# Mutating an antibody Fv against SdhE

The starting design is an antibody Fv that sits against a largely helical surface of the bacterial FAD assembly factor SdhE, using its heavy-chain CDR loops and CDR-L3.

Target sequence: MQVRLADYPQLRKICWNRRADALLDGAEALALYERNWRHVEPEALDGAERRLIQQLADLYGGGVLNV

Starting design: VH: QVELVQSGAEVKKPGESLKISCKGSGYNFGSYSYGWVRQAPGKGLEWMGEINLLLGLTEYSPSFQGQVTISADKSISTAYLQWSSLKASDTAMYYCARLESEILAPEYWGQGTLVTVSS VL: DIALTQPASVSGSPGQSITISCTGTSSDDRLLDSVSWYQQHPGKAPKLMIYEVSNRSSGVSNRFSGSKSGNTASLTISGLQAEDEADYYCSSRDDKTFKSVFGGGTKLTVL

The predicted pose of the binder on its target:
Amino acid sequence: MQVRLADYPQLRKICWNRRADALLDGAEALALYERNWRHVEPEALDGAERRLIQQLADLYGGGVLNV
Amino acid sequence: QVELVQSGAEVKKPGESLKISCKGSGYNFGSYSYGWVRQAPGKGLEWMGEINLLLGLTEYSPSFQGQVTISADKSISTAYLQWSSLKASDTAMYYCARLESEILAPEYWGQGTLVTVSS
Amino acid sequence: DIALTQPASVSGSPGQSITISCTGTSSDDRLLDSVSWYQQHPGKAPKLMIYEVSNRSSGVSNRFSGSKSGNTASLTISGLQAEDEADYYCSSRDDKTFKSVFGGGTKLTVL
């Protein structure tokens, strides 16, 4: 799946060095979340971003989030 | 296939503690969120709160914040709802439900646990 | 906070169509974009019928359809059958606060 960086505040924050209109592959997006989870504020994730992370974990992470 | 099996009916007195359970099977339990729903006798459904096991987050409806504790034990695929001190007004049917990743609504429900609190 | 208002009861005859309304208290009708509908027979757990306004859950008859207009969501049951007699609840979830709410429920009677 494709992930638009501009739609997801925490992902945008951890990808500060990329264009806001960047499209990420879903597997890459999951890897970025897992690699940079220390910079994510989980309680501040909005509903859309929580659903994205769930979907990425289901599709690319075997239903788990390695953080 | 996805299944949620809840603990059996409870008859308690006011002031007693209680922990009821919801065991999931047929899927990776720790990958989902679980909500708890109360239904008082002859009344409608009330959302109590949820636990997101993937993210490790718990959210409560305002009416239930501080009134109950929602928790889980991933090692035994079980979610919990507990009270430290039951009231007669806690008499109700309690349902657990698994929230789906791609919709905003629980699709899979447990059979319910009837809790009766009376003197 | 959102509250959802449903009529207390509706009735219809076999073969008719009926509509159950679910009206939000907020002027922000985007909160109804997440509306779901549940059927509950006496003594049974609720069953998800419709999610995200108009999507039927797996195995749900196409006699059940959902829609919204402004701040009101609707569940329509066509070709009404005796087994449709149940309580029906709408529900919505606010993605910003992660709070879900149910409507008060509607008792459908098939006469």

Numbering runs sequentially along each chain, without an antibody numbering scheme. Binder residues are marked heavy or light, and all others are the target's. Every structure here, and every verdict on whether binding rises, falls or holds, comes from computation rather than measurement.

In CDR-H2, heavy L54, L55 and L57 cover a patch that includes target W37, P42, L45, I53 and L65, while heavy E59 forms a salt bridge with R50. Heavy S31 hydrogen-bonds to Q54 and G63, and heavy S101 to D58. Heavy L104 and light D95 meet R51, and light F98 lies against D46, G47 and R50.

Each round mutates the incumbent, the best design so far, and is compared with it.

## Round 1: heavy L55G

Heavy L55 nestles against target W37, L45 and R50. Gain, loss or no change from replacing it with glycine?

Prediction: A large loss, so the incumbent stays.

The variant cannot be placed reliably on the target. Glycine probably leaves a hydrophobic hollow empty and may also loosen the loop.

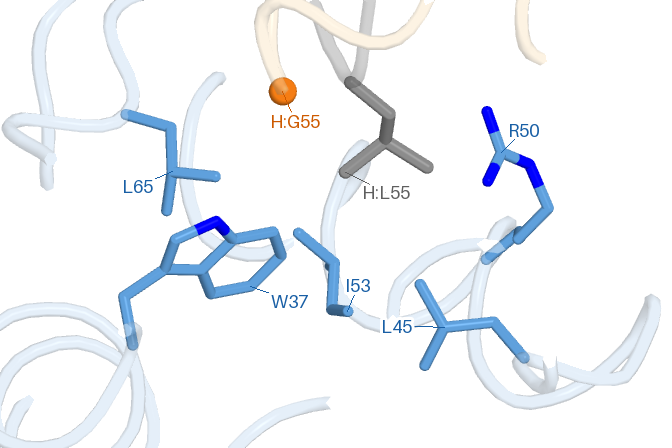
Heavy L55G, with the old side chain gray, the new residue orange, and target W37, L45, R50, I53 and L65 blue. In every panel, a dashed line is a polar contact in that particular model; the text counts only contacts that most of the models share.

## Round 2: heavy E102S

Heavy E102, in CDR-H3, only grazes target Q55. How might serine here affect recognition of the target?

Prediction: Recognition improves, and heavy E102S joins the incumbent.

The serine makes no lasting contact, so no new bond explains the gain. Perhaps it helps to remove a charge that sits near the interface without a partner.

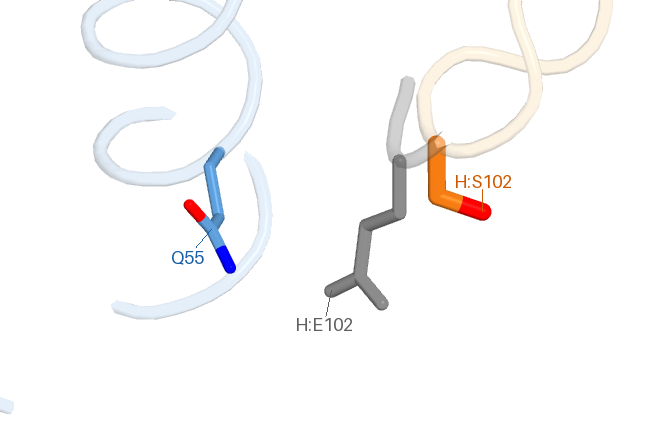
Heavy E102S beside target Q55.

## Round 3: heavy S31N

Heavy S31, in CDR-H1, hydrogen-bonds through its backbone to Q54. It also rests on G63 and bonds to that residue's backbone. Does asparagine strengthen or weaken the complex?

Prediction: It weakens it, and serine stays.

Asparagine makes the same contacts, which leaves the loss unexplained. Its larger amide may fit less comfortably against the target loop.

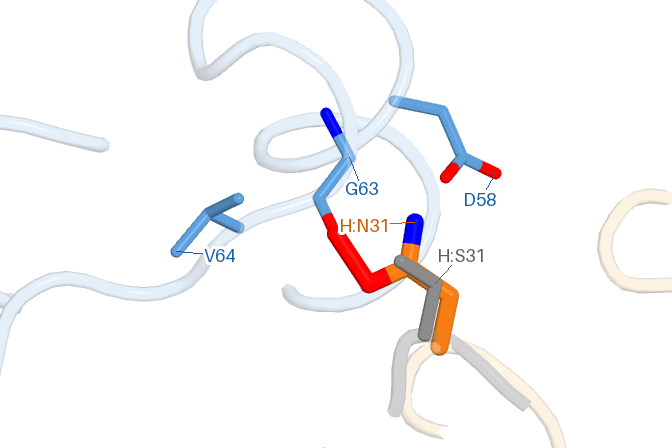
Heavy S31N with target D58, G63 and V64.

## Round 4: heavy S101D

Heavy S101, in CDR-H3, leans on Q54 and hydrogen-bonds to D58. True or false: compared with the incumbent, aspartate here changes binding very little?

Prediction: False; binding deteriorates, and the mutation is dropped.

Aspartate still touches Q54 but loses the bond to D58. A hydroxyl can donate a hydrogen bond to a carboxylate, whereas another carboxylate cannot and probably repels it.

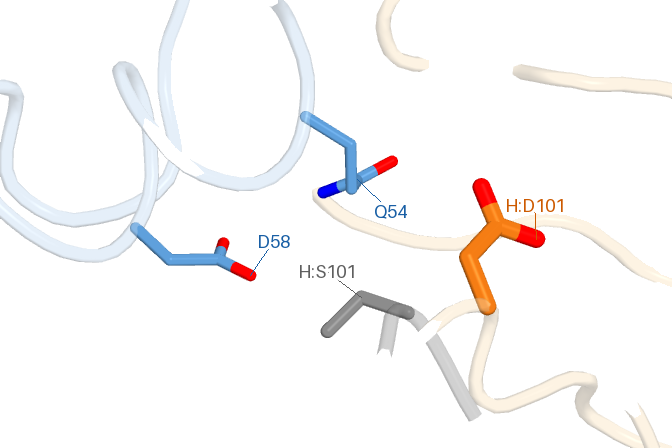
Heavy S101D with target Q54 and D58.

## Round 5: light D95S

Light D95, in CDR-L3, lies against G47, shares a backbone-to-backbone hydrogen bond with it, and forms a salt bridge with R51. Gain, loss or no change from serine?

Prediction: A loss, so aspartate remains.

Serine merely brushes G47, and both bonds disappear. The charge pair probably also holds the loop where the backbones can meet.

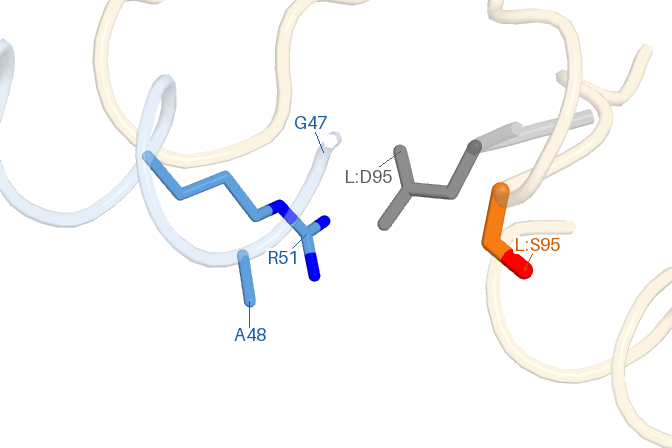
Light D95S with target G47, A48 and R51.

## Round 6: heavy L104W

Heavy L104, in CDR-H3, rests against R51. What would tryptophan do to recognition of the target?

Prediction: Recognition looks essentially the same, and the incumbent stands.

Tryptophan also rests against R51 and finds no further partner. There seems to be room for its bulk but little reward.

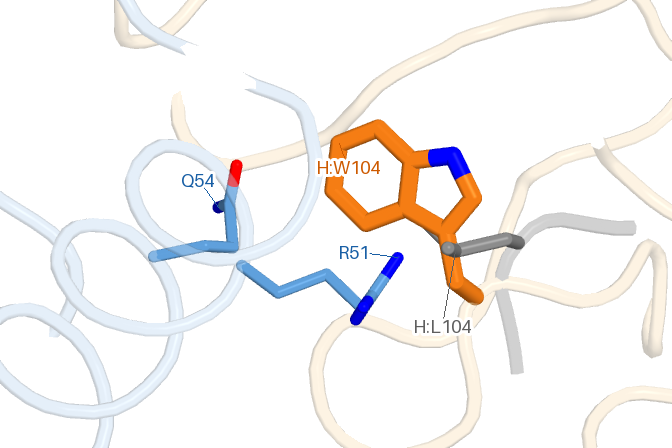
Heavy L104W with target R51 and Q54.

## Round 7: heavy L54M

In the incumbent, heavy L54 presses against Q54, A57, V64 and L65. Does methionine make the complex stronger or weaker?

Prediction: Weaker, so leucine is kept.

Methionine reaches the same residues, but heavy S31 no longer packs against G63. The longer, more flexible side chain may fill this site less snugly than branched leucine and disturb the neighbouring loop.

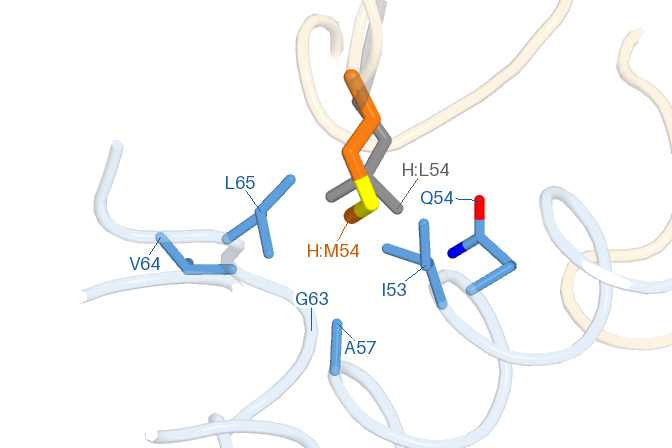
Heavy L54M among target I53, Q54, A57, G63, V64 and L65.

## Round 8: heavy L104F

Heavy L104 still lies against R51. True or false: phenylalanine in its place makes little difference to binding?

Prediction: False; binding improves, and heavy L104F is carried forward.

The ring keeps R51 and also reaches Q54. A flat aromatic face suits arginine and glutamine side chains, but tryptophan offers one too without a predicted gain. The advantage therefore probably depends on phenylalanine's size and shape.

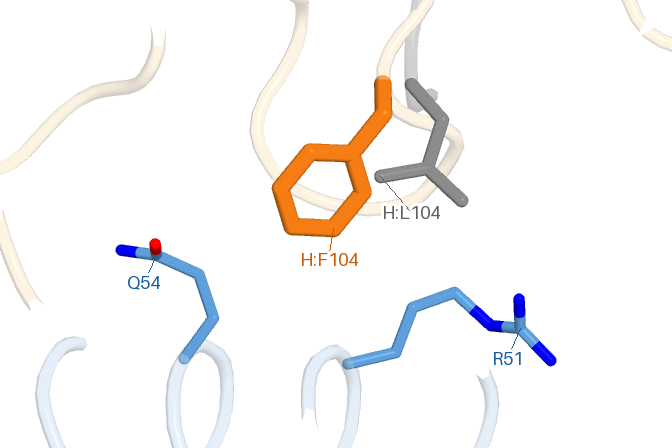
Heavy L104F with target R51 and Q54.

## Round 9: light S100L

Light S100, in CDR-L3, has no persistent contact with the target. Gain, loss or no change from leucine?

Prediction: No appreciable change, and serine stays.

Leucine does not engage the target either. Elsewhere, heavy L54 picks up I53, the heavy S102 backbone bonds to R51, and R50 trades contact with heavy L57 for heavy F104. These shifts apparently cancel or matter little.

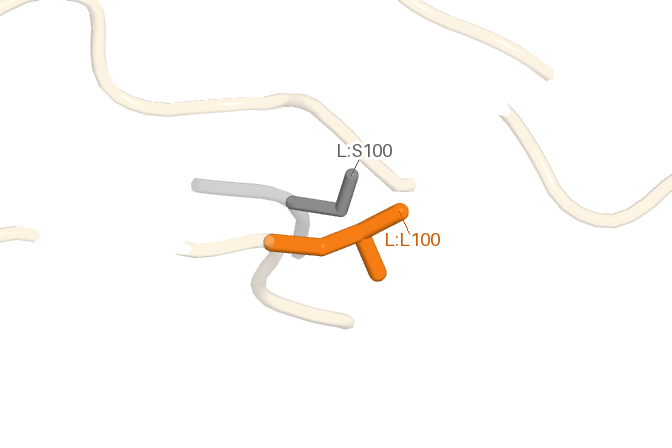
Light S100L, with no target residue near enough to draw.

## Round 10: heavy L55D

Heavy L55 now touches I53 as well as W37, L45 and R50. How well would the binder recognise its target with aspartate here?

Prediction: Recognition suffers badly, and the mutation is discarded.

No dependable bound arrangement emerges. Although R50 could offer a charge partner, burying a carboxylate among hydrophobic side chains probably costs much more than that pairing returns.

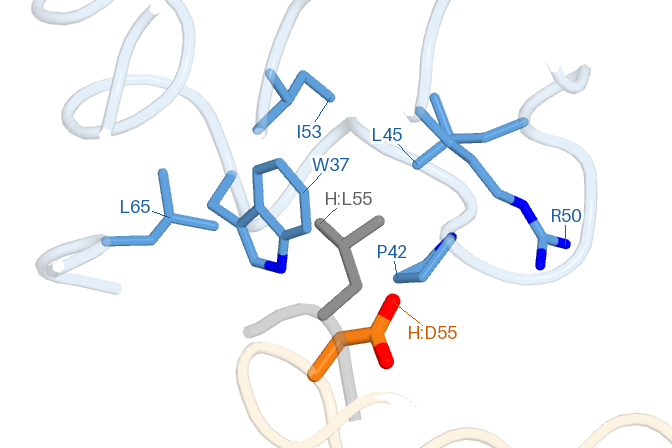
Heavy L55D overlaid on the incumbent's pose, with target W37, P42, L45, R50, I53 and L65.

## Round 11: heavy L55V

Heavy L55, with the same partners, becomes valine. Does this strengthen or weaken the complex?

Prediction: It weakens it, and leucine stays.

Valine retains only W37. Heavy L54 gains I53 and heavy F104 gains R50, but heavy S101 loses its hold on Q54 and D58. The predicted loss is milder than with glycine or aspartate, suggesting that hydrophobicity does part of the job and leucine's reach does the rest.

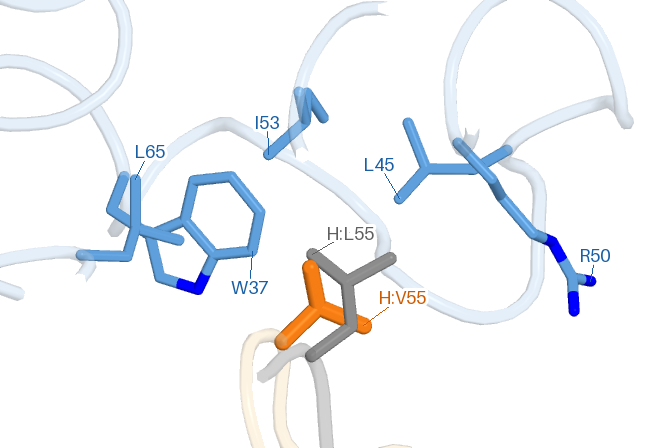
Heavy L55V with target W37, L45, R50, I53 and L65.

## Round 12: heavy N28H, S31Y and S101F with light F98L

Heavy N28 skims G62, G63 and V64. Heavy S31 bonds to Q54 and G63, heavy S101 touches Q54 and bonds to D58, and light F98 covers D46, G47 and R50. True or false: changing them to histidine, tyrosine, phenylalanine and leucine, respectively, leaves binding much as it is?

Prediction: False; binding deteriorates sharply, and none is adopted.

The modelled complex is too uncertain to read contacts from. Large rings replacing small serines could crowd the interface, but this round alone cannot assign blame.

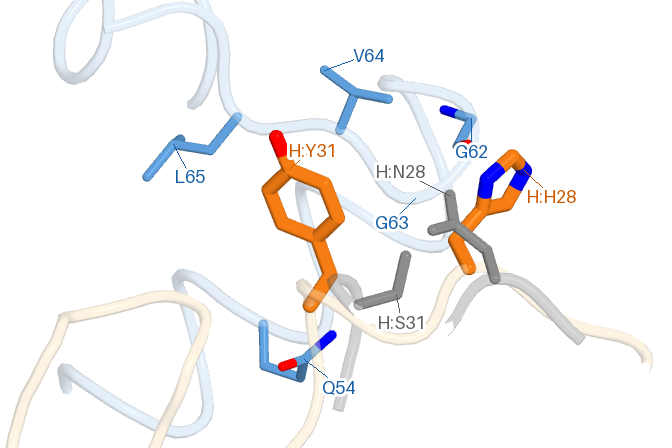
Heavy S31Y and N28H with target Q54, G62, G63, V64 and L65.

## Round 13: light F98L

Light F98 spans D46, G47 and R50. Gain, loss or no change from leucine on its own?

Prediction: Essentially no change, so the incumbent keeps phenylalanine.

Leucine holds only R50, suggesting that the ring's other contacts are dispensable. The previous round's loss therefore probably involves the heavy-chain mutations, individually or in combination.

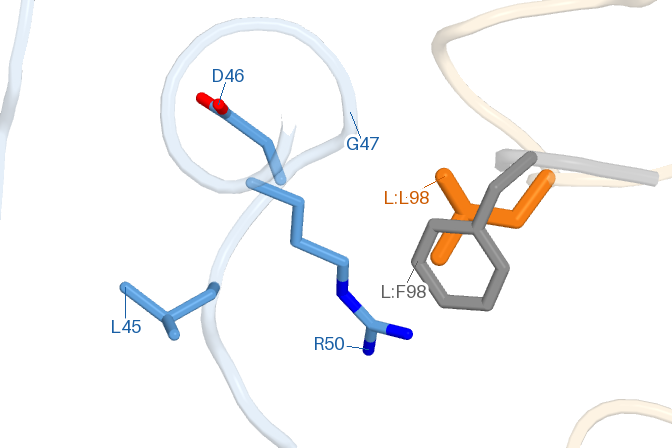
Light F98L with target L45, D46, G47 and R50.

## Round 14: heavy E100M and I103L with light D29V and R30G

Heavy E100 and I103 lie in CDR-H3, and light D29 and R30 in CDR-L1. None touches the target consistently. What happens to recognition when they become methionine, leucine, valine and glycine, respectively?

Prediction: Recognition improves, and all four enter the incumbent.

Heavy L103 just grazes R51, while the others still lack stable contacts. Nearby, heavy S101 exchanges packing against Q54 for a hydrogen bond to it, and heavy S102 settles against Q54 and Q55. The mutations may act indirectly by reseating CDR-H3, though none can be credited individually.

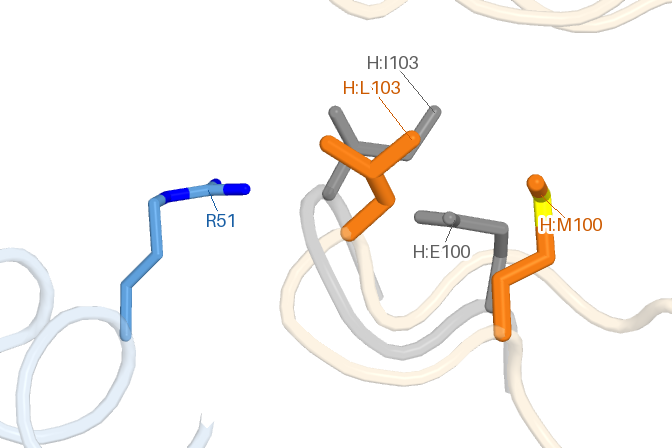
Heavy I103L and E100M with target R51.

## Round 15: heavy S31N

In this incumbent, heavy S31 still bonds to Q54 and G63 and rests on the latter. Does asparagine strengthen or weaken the complex in this setting?

Prediction: It weakens it again, and serine is retained.

The contacts are once more unchanged and offer no explanation. The repeated result suggests a local preference for the smaller side chain.

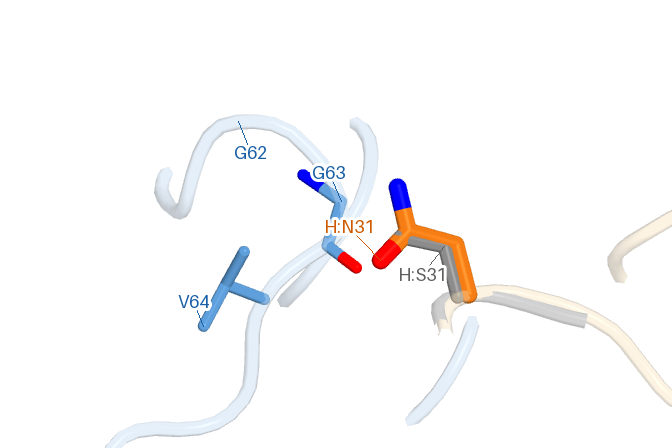
Heavy S31N with target G62, G63 and V64.

## The resulting design

The best design overall is the incumbent from round 14: VH: QVELVQSGAEVKKPGESLKISCKGSGYNFGSYSYGWVRQAPGKGLEWMGEINLLLGLTEYSPSFQGQVTISADKSISTAYLQWSSLKASDTAMYYCARLMSSLFAPEYWGQGTLVTVSS VL: DIALTQPASVSGSPGQSITISCTGTSSDVGLLDSVSWYQQHPGKAPKLMIYEVSNRSSGVSNRFSGSKSGNTASLTISGLQAEDEADYYCSSRDDKTFKSVFGGGTKLTVL

It carries heavy E100M, E102S, I103L and L104F with light D29V and R30G. It is predicted to bind far better than the starting design, and its interface is modelled with confidence.

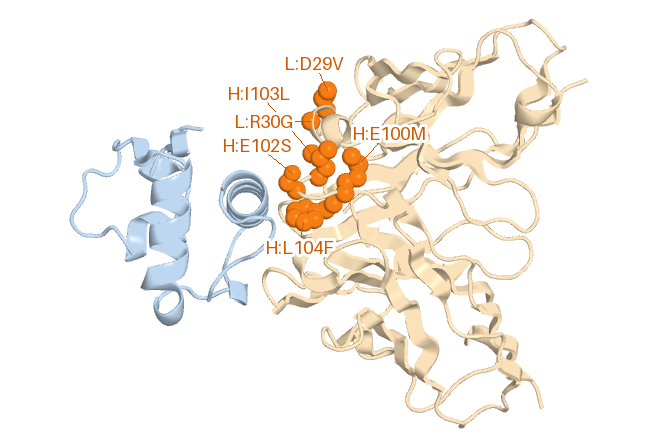
The whole final complex, with the target pale blue, the binder pale orange, and side chains that differ from the start as orange spheres.

## What SdhE wants from a binder

The predictions favor leucine at heavy 55, against W37, L45 and R50, and at heavy 54, against I53, Q54, A57, V64 and L65. Around them they favor small serines at heavy 31 and 101, hydrogen-bonding to G63, Q54 and D58, and an aspartate at light 95 to pair with R51. Heavy L57 and E59 also remain in contact, though neither is tested by mutation.

The predicted gains come from residues with modest or no starting contacts: serine at heavy 102, phenylalanine at heavy 104 against R51, and the combined CDR-H3 and CDR-L1 changes. Light 98 and 100 tolerate leucine without benefit.

The predictions argue against shortening or charging heavy 55, putting methionine at heavy 54, enlarging heavy 31, facing D58 with an acid at heavy 101, or removing the charge at light 95.